# Designing a minibinder against a bacterial chemotaxis protein

The surface this binder covers is formed by helices and a connecting loop of a chemotaxis protein from Alphaproteobacteria, and it mixes nonpolar, polar and charged side chains. Every structure and every effect on binding described here is computed, not measured.

The target sequence: MDTNSSKPLDTVYANSAREMRQLQSQIQQLEDTVLTIVERRTPPTSAEIRELQDFDLISQTLGGLSTFFDKLREQVGTQDCTDINQATESVTLQKLRDRLREKQELFEL

The starting binder, 92 residues long: SPEEHKEAIERILEILSEEGGSDEDVLKKIEALLSLYEMVEPMNPEVRERRKKLYEKVAAKLEELIKESSDPEFVAKAKDVLKKLKEKIAKI

The two are predicted to dock like this:
């Protein structure tokens, strides 16, 4: 017998795992760019500089995920169910907030 | 704070955009690139291992610069950066 609390937890795990994979991919690309720059004597290209600007977005996304999990942790002590909309209210990066709120498709029974 | 973080990133990107190919310019850019990674904590063991490999390659580049330089002031600065970097590698 399922409860309503298991469906929000599936969304939390799925959306958070996706955000972590996206961050990992972005960090790997930045690592490759940094290694190329370090091994070369010439300045970074304009394209490399634009890629490095993603460090700010990565930092904001990590901070947003940290805030999200802090709010979820508070709910364990105060609520019977997980509330994703409430837990994302303090995430200031709107695109991250929207992605964390994405619902999984439900199958009719 | 998010604003202090953004300002720090902007200053680092300005350093990276400066012209110059001298040994001192390269060292300054290495320090700037390492500062970017200090702002982002590794998320998991795989990212931590990639960061360690990145730091090891930067350390090898610093060792090359030290070996090829005849400037005692540059060598002292580069050795200090290398020492701090090796301490970070040991802690990973």
């Amino acid at each position: 017998m399922d409860t309503n609390s298991s469906k929000p937890l599936d969304t939390v795990y799925a959306n958070s795992a996706r955000e972590m994979r996206q961050l990992q991919s972005q960090i790997q690309q930045l690592e490759d760019t940094v290694l190329t720059i370090v091994e070369r004597r010439t300045p970074p290209t304009s394209a490399e500089i634009r890629e490095l600007q993603d460090f700010d977005l990565i930092s904001q996304t990590l901070g947003g995920l940290s805030t999200f999990f802090d709010k979820l942790r508070e709910q364990v002590g105060t609520q019977d169910c997980t509330d994703i909309n409430q837990a994302t209210e303090s995430v200031t990066l709107q695109k991250l907030r929207d992605r964390l709120r994405e619902k999984q498709e439900l199958f009719e029974l | 704070s998010p604003e202090e973080h953004k300002e720090a990133i902007e200053r680092i990107l300005e350093i990276l955009s400066e012209e110059g190919g001298s040994d001192e310019d390269v060292l300054k850019k290495i320090e700037a690139l390492l500062s970017l990674y200090e702002m982002v904590e590794p998320m998991n063991p795989e990212v931590r291992e990639r960061r360690k490999k990145l730091y090891e390659k930067v350390a090898a580049k610093l060792e090359e610069l030290i070996k090829e330089s005849s400037d005692p002031e540059f060598v002292a600065k580069a050795k200090d950066v290398l020492k701090k970097l090796k301490e970070k590698i040991a802690k990973i």

Each step makes substitutions in the parent, the best design so far. Target residues are always identified as such; all others belong to the binder.

## Step 1

Would Leu13 to Trp, Ile30 to Phe and Leu33 to Phe disrupt binding? Yes, predicted binding worsens, and the starting design remains the parent. These substitutions put bulky rings into helices 1 and 2. Neither design can be placed reliably on the target, so contacts offer no explanation.

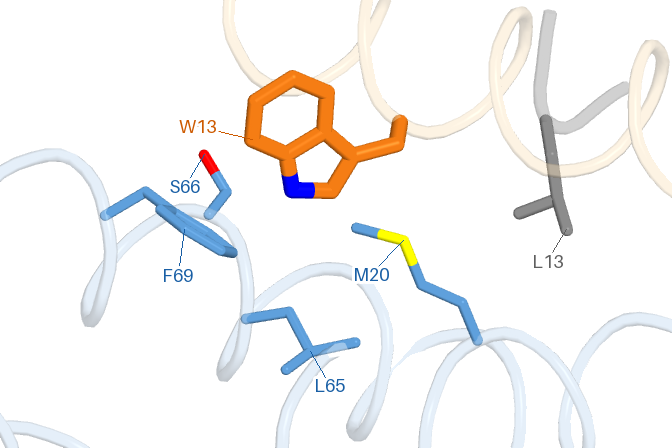
Leu13 to Trp near target Met20, Leu65 and Phe69, with the parent overlaid on the new pose (old side chain gray, new orange, target residues blue). Each close-up shows one of several predicted models, with close polar atoms joined by dashes; the text goes by what most predictions agree on, which may be fewer bonds.

## Step 2

Any binding penalty from Met43 to Phe, Val47 to Met and Lys61 to Arg? None; the predicted gain is large, and this variant becomes the parent.

The binder now adopts a well-defined pose. Phe43, in a loop, rests against target Met20, Leu23 and Gln24, while Met47 in helix 3 meets target Gln24 and Ile27. The ring and the longer side chain plausibly fill this largely nonpolar patch, although no substitution is tested alone. Arg61, further along helix 3, sits near target Arg41, a possible source of repulsion.

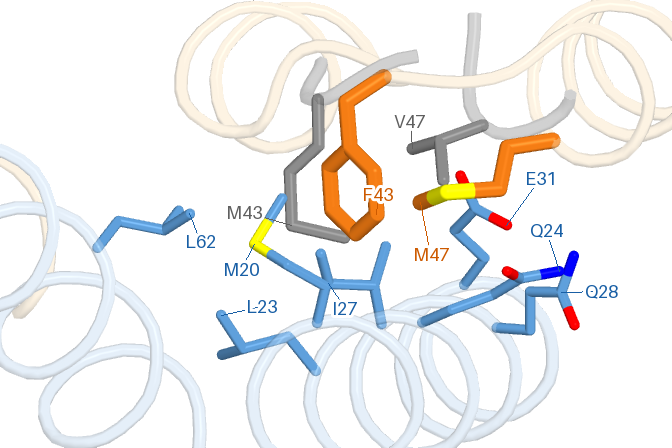
Met43 to Phe and Val47 to Met beside target Met20, Leu23, Gln24 and Ile27.

## Step 3

Should Gly20 to His and Val26 to Glu be avoided? Not necessarily; they are about neutral in the prediction, and the parent stays. Loop residue Gly20 only grazes target Arg41, and histidine finds no lasting partner. Glu26 in helix 2 leans on that arginine as valine does. Elsewhere, contacts gained by Lys29 may offset those lost by Leu33.

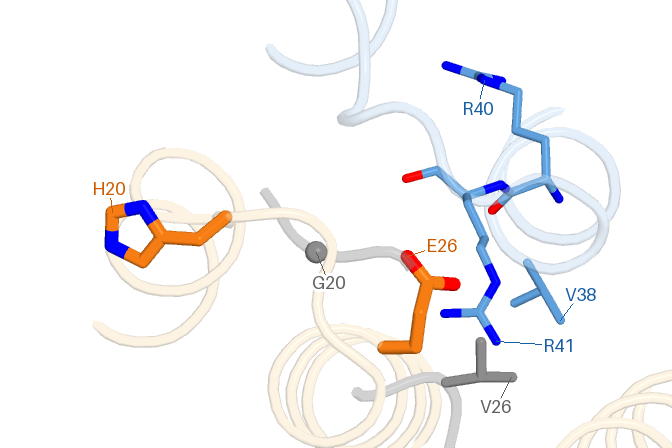
Val26 to Glu and Gly20 to His near target Val38, Arg40 and Arg41.

## Step 4

Would you expect Lys6 to Met, Tyr37 to Arg and Met47 to Val to loosen the binder's hold? Yes, the modelled hold loosens sharply, leaving no dependable pose. In the parent, Lys6 only brushes target Asp56, but Tyr37 in helix 2 lies against target Glu31 and hydrogen-bonds to its backbone. Arginine may suit that spot poorly, and valine may fall short of target Gln24 and Ile27.

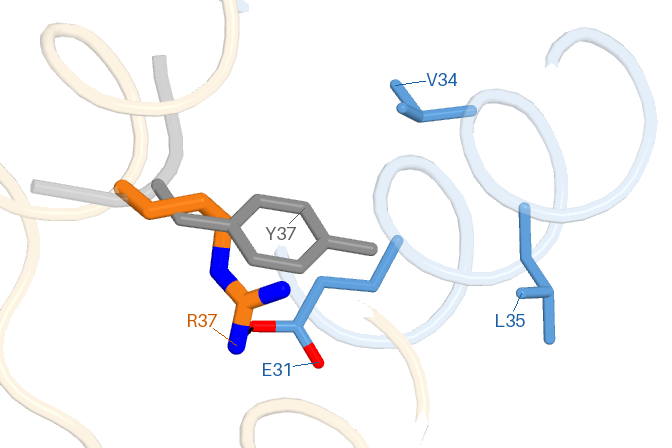
Tyr37 to Arg beside target Glu31, Val34 and Leu35.

## Step 5

Would swapping the parent for the Leu13 to Ile, Leu27 to Ala variant improve our hit? No, it is a large predicted setback, with an uncertain pose. Leu13 in helix 1 touches target Leu52, and isoleucine's different branching may spoil that fit. Leu27 has no consistent target contact, so shrinking it might instead weaken the binder's fold.

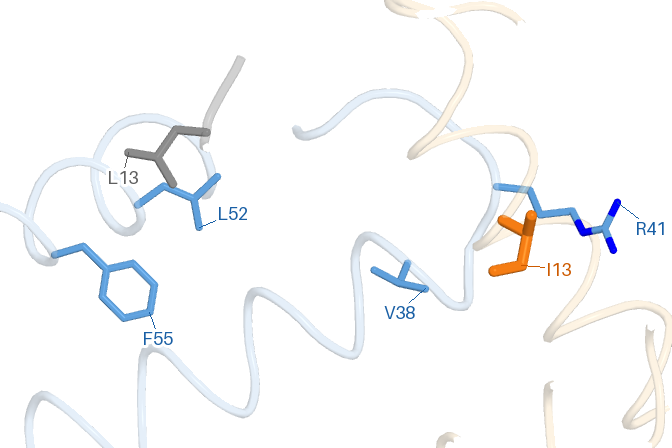
Leu13 to Ile, overlaid on the parent's pose, near target Leu52 and Phe55.

## Step 6

Would Val40 to Trp and Arg61 to Trp disrupt binding? No, computed binding looks undisturbed, though the parent is kept. Loop residue Trp40 retains valine's contacts with target Ile27 and Phe55 and adds target Ile58. Trp61 trades a possible repulsion for packing against target Val38 and Glu39. Phe43 slips off target Leu23, however, and the extra bulk brings no net gain.

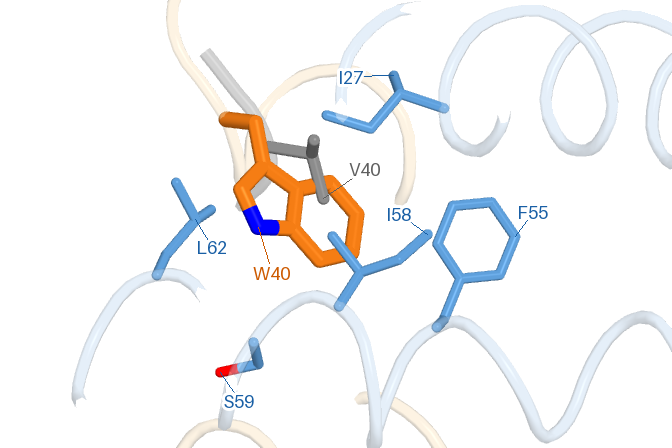
Val40 to Trp among target Ile27, Phe55 and Ile58.

## Step 7

Any binding penalty from Ile9 to Ala and Arg50 to Leu? Yes, a heavy one is predicted, and the pose becomes unreliable. The parent's Ile9 sits against target Phe55, while Arg50 in helix 3 hydrogen-bonds to the backbone of target Gln28 and forms salt bridges with target Glu31 and Asp32. Alanine offers less packing surface and leucine cannot make those polar bonds, so either could be responsible.

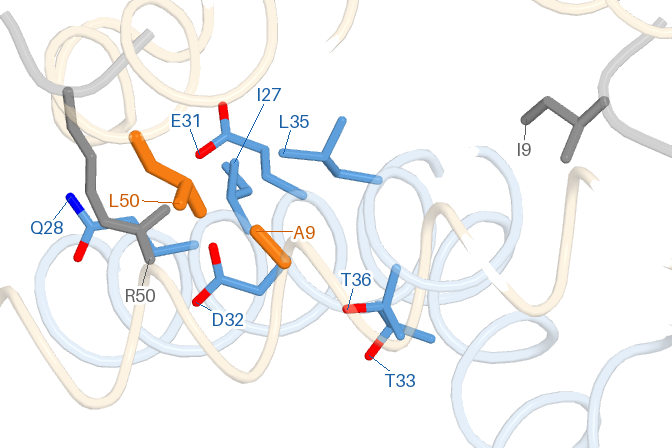
Arg50 to Leu and Ile9 to Ala on the parent's pose, with target Gln28, Glu31 and Asp32.

## Step 8

Should Tyr37 to Pro, Phe43 to Tyr and Asn44 to Asp be avoided? As a set, yes: predicted binding drops steeply and no clear pose remains. Proline may distort helix 2, tyrosine brings a hydroxyl toward nonpolar target Met20 and Leu23, and aspartate may upset Asn44's hydrogen bond to target Gln24.

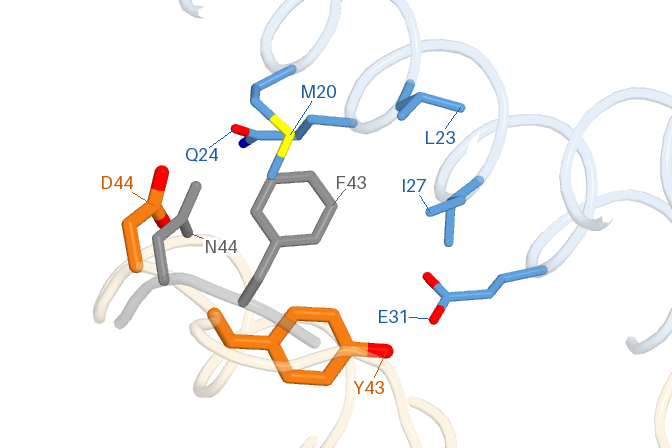
Phe43 to Tyr and Asn44 to Asp on the parent's pose, with target Met20, Leu23 and Gln24.

## Step 9

Would you expect His5 to Gln, Arg50 to Met and Arg61 to Gln to loosen the hold? Yes, the modelled hold is far weaker, with no settled pose. The substitutions alter His5, which hydrogen-bonds to target Ser59, and remove the positive charge near target Arg41. The likelier culprit is position 50, which again offers a nonpolar side chain to target Glu31 and Asp32.

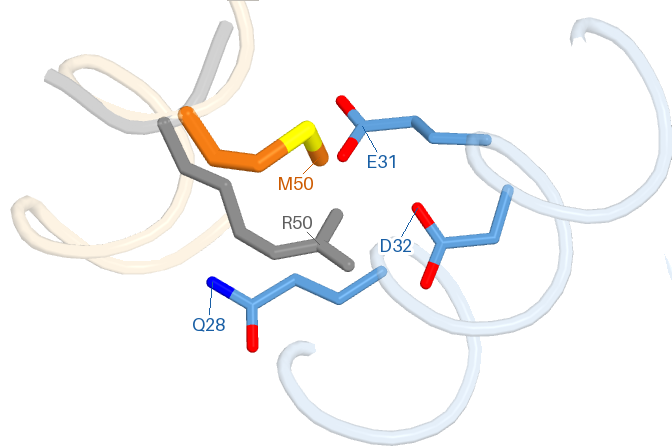
Arg50 to Met on the parent's pose, with target Gln28, Glu31 and Asp32.

## Step 10

Would adopting Leu16 to Lys, Lys57 to Gln and Leu65 to Met improve our hit? No, the prediction is a major setback. Leu16 in helix 1 rests on target Val34, whereas lysine merely skims target Ser46. Position 57 still meets target Leu35, and position 65 still hardly reaches the target. Lost nonpolar packing is a plausible cause, especially as Leu33 also leaves target Leu35 and Val38.

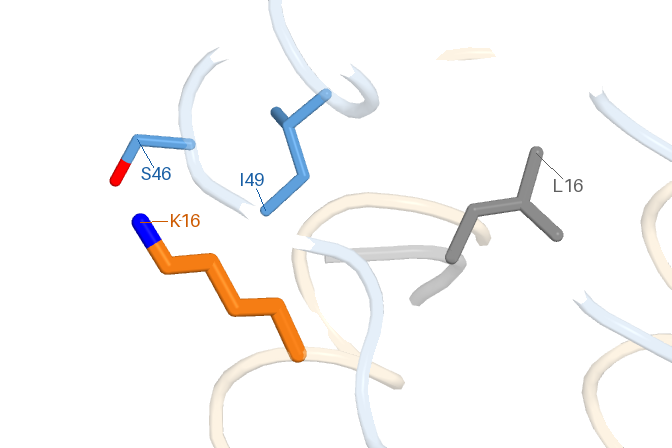
Leu16 to Lys near target Ser46 and Ile49, with the parent overlaid on the new pose.

## Step 11

Would Leu16 to Val, Glu46 to Ile and Arg51 to Ile disrupt binding? Yes, predicted binding is badly disrupted and the pose is in doubt. Isoleucine can reproduce neither Glu46's hydrogen bond to target Gln24 nor Arg51's salt bridge with target Glu31, both made from helix 3. Valine also shortens the reach toward target Val34. Any of these may contribute.

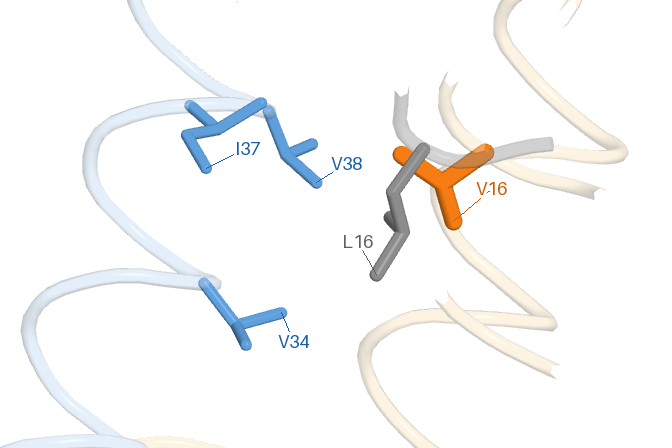
Leu16 to Val on the parent's pose, with target Val34, Ile37 and Val38.

## Step 12

Any binding penalty from Arg51 to Lys and Leu65 to Ala? Yes, a large computed penalty, with no trustworthy pose. Lysine keeps the charge but may lack the reach and geometry of arginine's salt bridge with target Glu31. Leu65 scarcely contacts target Arg41, though it could support the binder's fold, so the cause stays open.

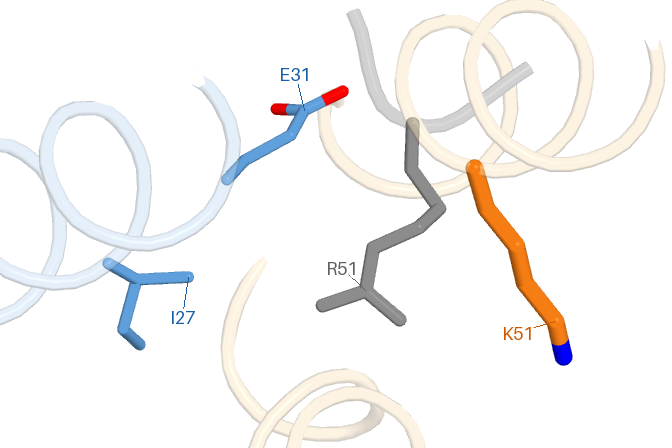
Arg51 to Lys beside target Ile27 and Glu31.

## Step 13

Should His5 to Lys, Leu36 to Glu and Lys91 to Ala be avoided? Together, yes: predicted binding falls a long way. Position 5 loses its hydrogen bond to target Ser59. Position 36 in helix 2 still meets target Phe55, but now presses a charge against a nonpolar ring, which is probably costly. Leu33 and Val40 also lose packing, while position 91 has no lasting target contact either way.

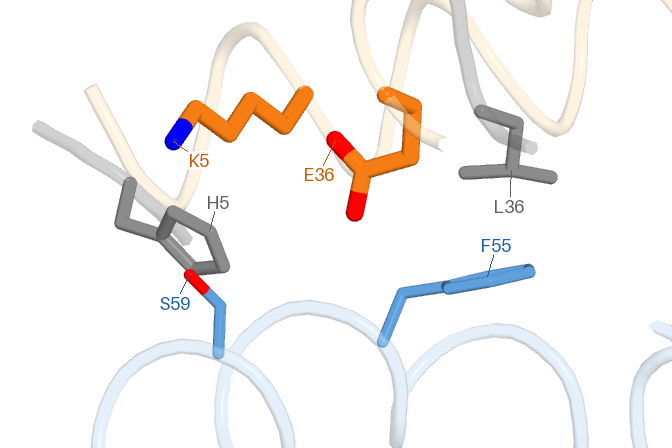
Leu36 to Glu and His5 to Lys near target Phe55 and Ser59, with the parent overlaid on the new pose.

## Step 14

Would you expect Gly21 to Glu and Tyr37 to Leu to loosen the hold? No, they tighten the modelled hold, and this variant replaces the step 2 design as parent.

Leu37 gives up tyrosine's contacts with target Glu31 and nestles against target Val34 and Phe55, natural partners for a nonpolar side chain. Loop residue Glu21 keeps glycine's backbone hydrogen bond to target Arg41 and adds packing against target Arg41 and Thr42. Nearby, Lys29 gains a hydrogen bond to the backbone of target Thr42, and Leu33 shifts from target Leu35 and Val38 to target Ile37. Either substitution, or both, could account for the gain.

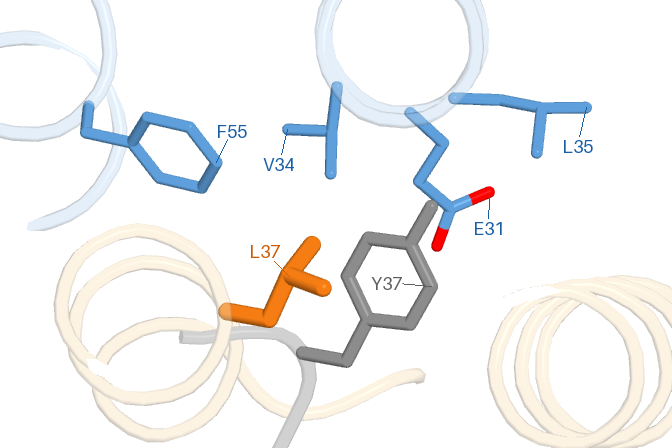
Tyr37 to Leu among target Glu31, Val34, Leu35 and Phe55.

## Step 15

Would switching to the variant with Leu16 to Ala, Glu19 to Ala and Glu46 to Asp improve our hit? No, it is predicted to be a lateral change, so the parent stays. Leu16's packing against target Pro44 and Glu46's hydrogen bond to target Gln24 fade to glancing contacts, while position 19 remains marginal beside target Pro43. These contacts seem dispensable here, or are offset by new packing from Ser17 and Arg61.

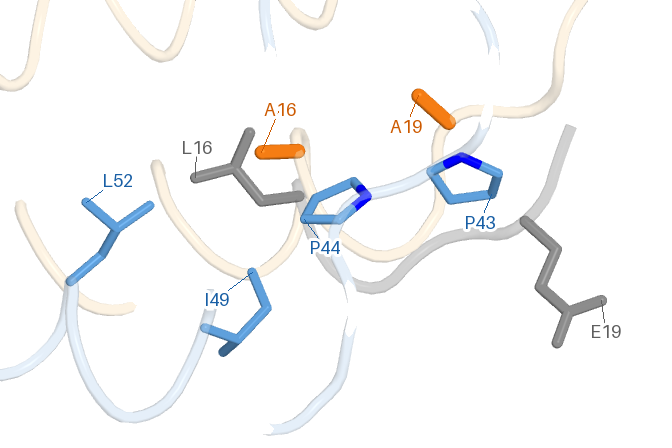
Leu16 to Ala and Glu19 to Ala near target Pro43 and Pro44.

## Step 16

Would His5 to Gln, Arg50 to Gln and Arg61 to Glu disrupt binding? No, predicted binding is about the same, and the parent is retained.

Gln5 hydrogen-bonds to target Ser59, which this parent's histidine only grazes. Gln50 loses arginine's salt bridges but hydrogen-bonds to target Gln28 and Glu31, suggesting that polarity can suffice there. Glu61 turns a possible repulsion into a salt bridge with target Arg41, but Glu21 and Asp23 lose their bonds to that residue, perhaps cancelling the benefit.

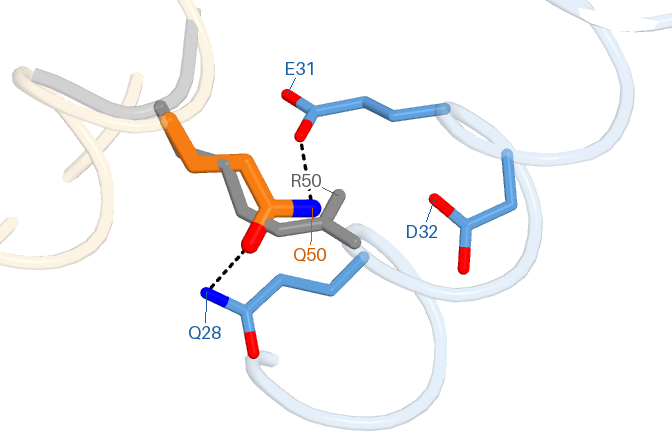
Arg50 to Gln beside target Gln28, Glu31 and Asp32.

## Step 17

Any binding penalty from Lys29 to Ile and Leu33 to Arg? Yes, a severe one is predicted, and the binder has no definite placement. Both lie in helix 2. Isoleucine cannot replace Lys29's hydrogen bonds to the backbone of target Arg40 and Thr42, and arginine brings charge to where Leu33 meets target Val34 and Ile37. Both plausibly hurt.

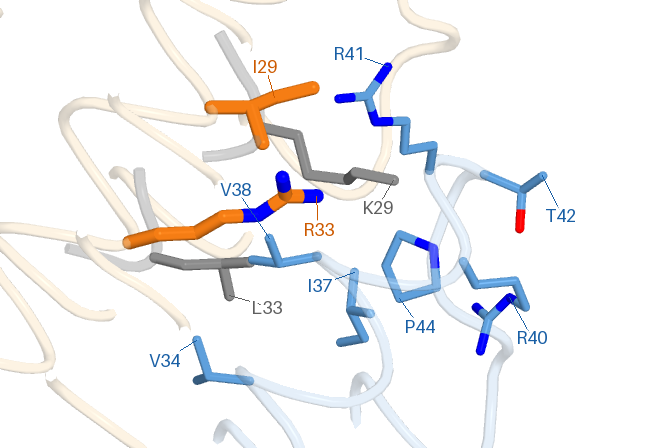
Leu33 to Arg and Lys29 to Ile near target Val34, Ile37, Arg40 and Thr42.

## Step 18

Should Lys29 to Ala, Leu36 to Arg and Phe43 to Glu be avoided? In combination, yes: computed binding plunges and no convincing pose survives. Alanine removes Lys29's hydrogen-bonding group. Charges replace Leu36, against target Leu52 and Phe55, and Phe43, against target Met20, Leu23 and Leu62. Burying those charges is probably unfavorable, though the effects cannot be separated.

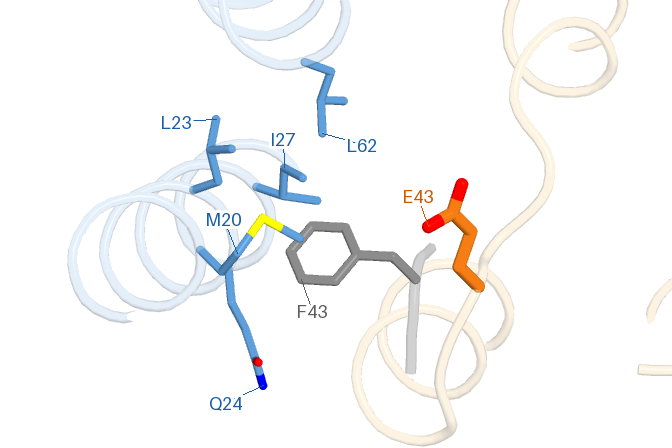
Phe43 to Glu on the parent's pose, with target Met20, Leu23 and Leu62.

## What this target wants from a binder

The best design overall comes from step 14 and is predicted to bind far better than the start. It carries Gly21 to Glu, Tyr37 to Leu, Met43 to Phe, Val47 to Met and Lys61 to Arg.

Its sequence: SPEEHKEAIERILEILSEEGESDEDVLKKIEALLSLLEMVEPFNPEMRERRKKLYEKVAARLEELIKESSDPEFVAKAKDVLKKLKEKIAKI

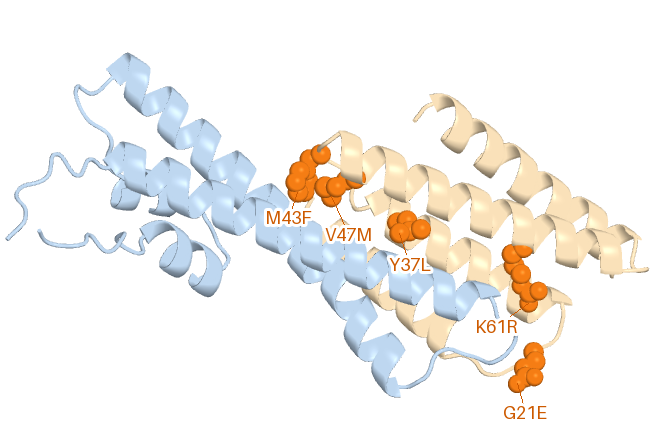
The final complex, with the target pale blue, the binder pale orange and side chains that differ from the start as orange spheres.

The predictions favor a nonpolar center: Phe43 and Met47 over target Met20, Leu23 and Ile27, with Ile9, Leu13, Leu33, Leu36, Leu37 and Val40 covering target Val34, Ile37, Leu52 and Phe55. Around it they favor polar partners: Asn44 for target Gln24, arginine or glutamine at 50 and Arg51 for target Glu31, and Glu21 and Lys29 for the target's loop.

They disfavor charge at 33, 36, 37 and 43, proline at 37, and nonpolar side chains at 29, 50 and 51. Because every step combines substitutions, each of these preferences remains an inference.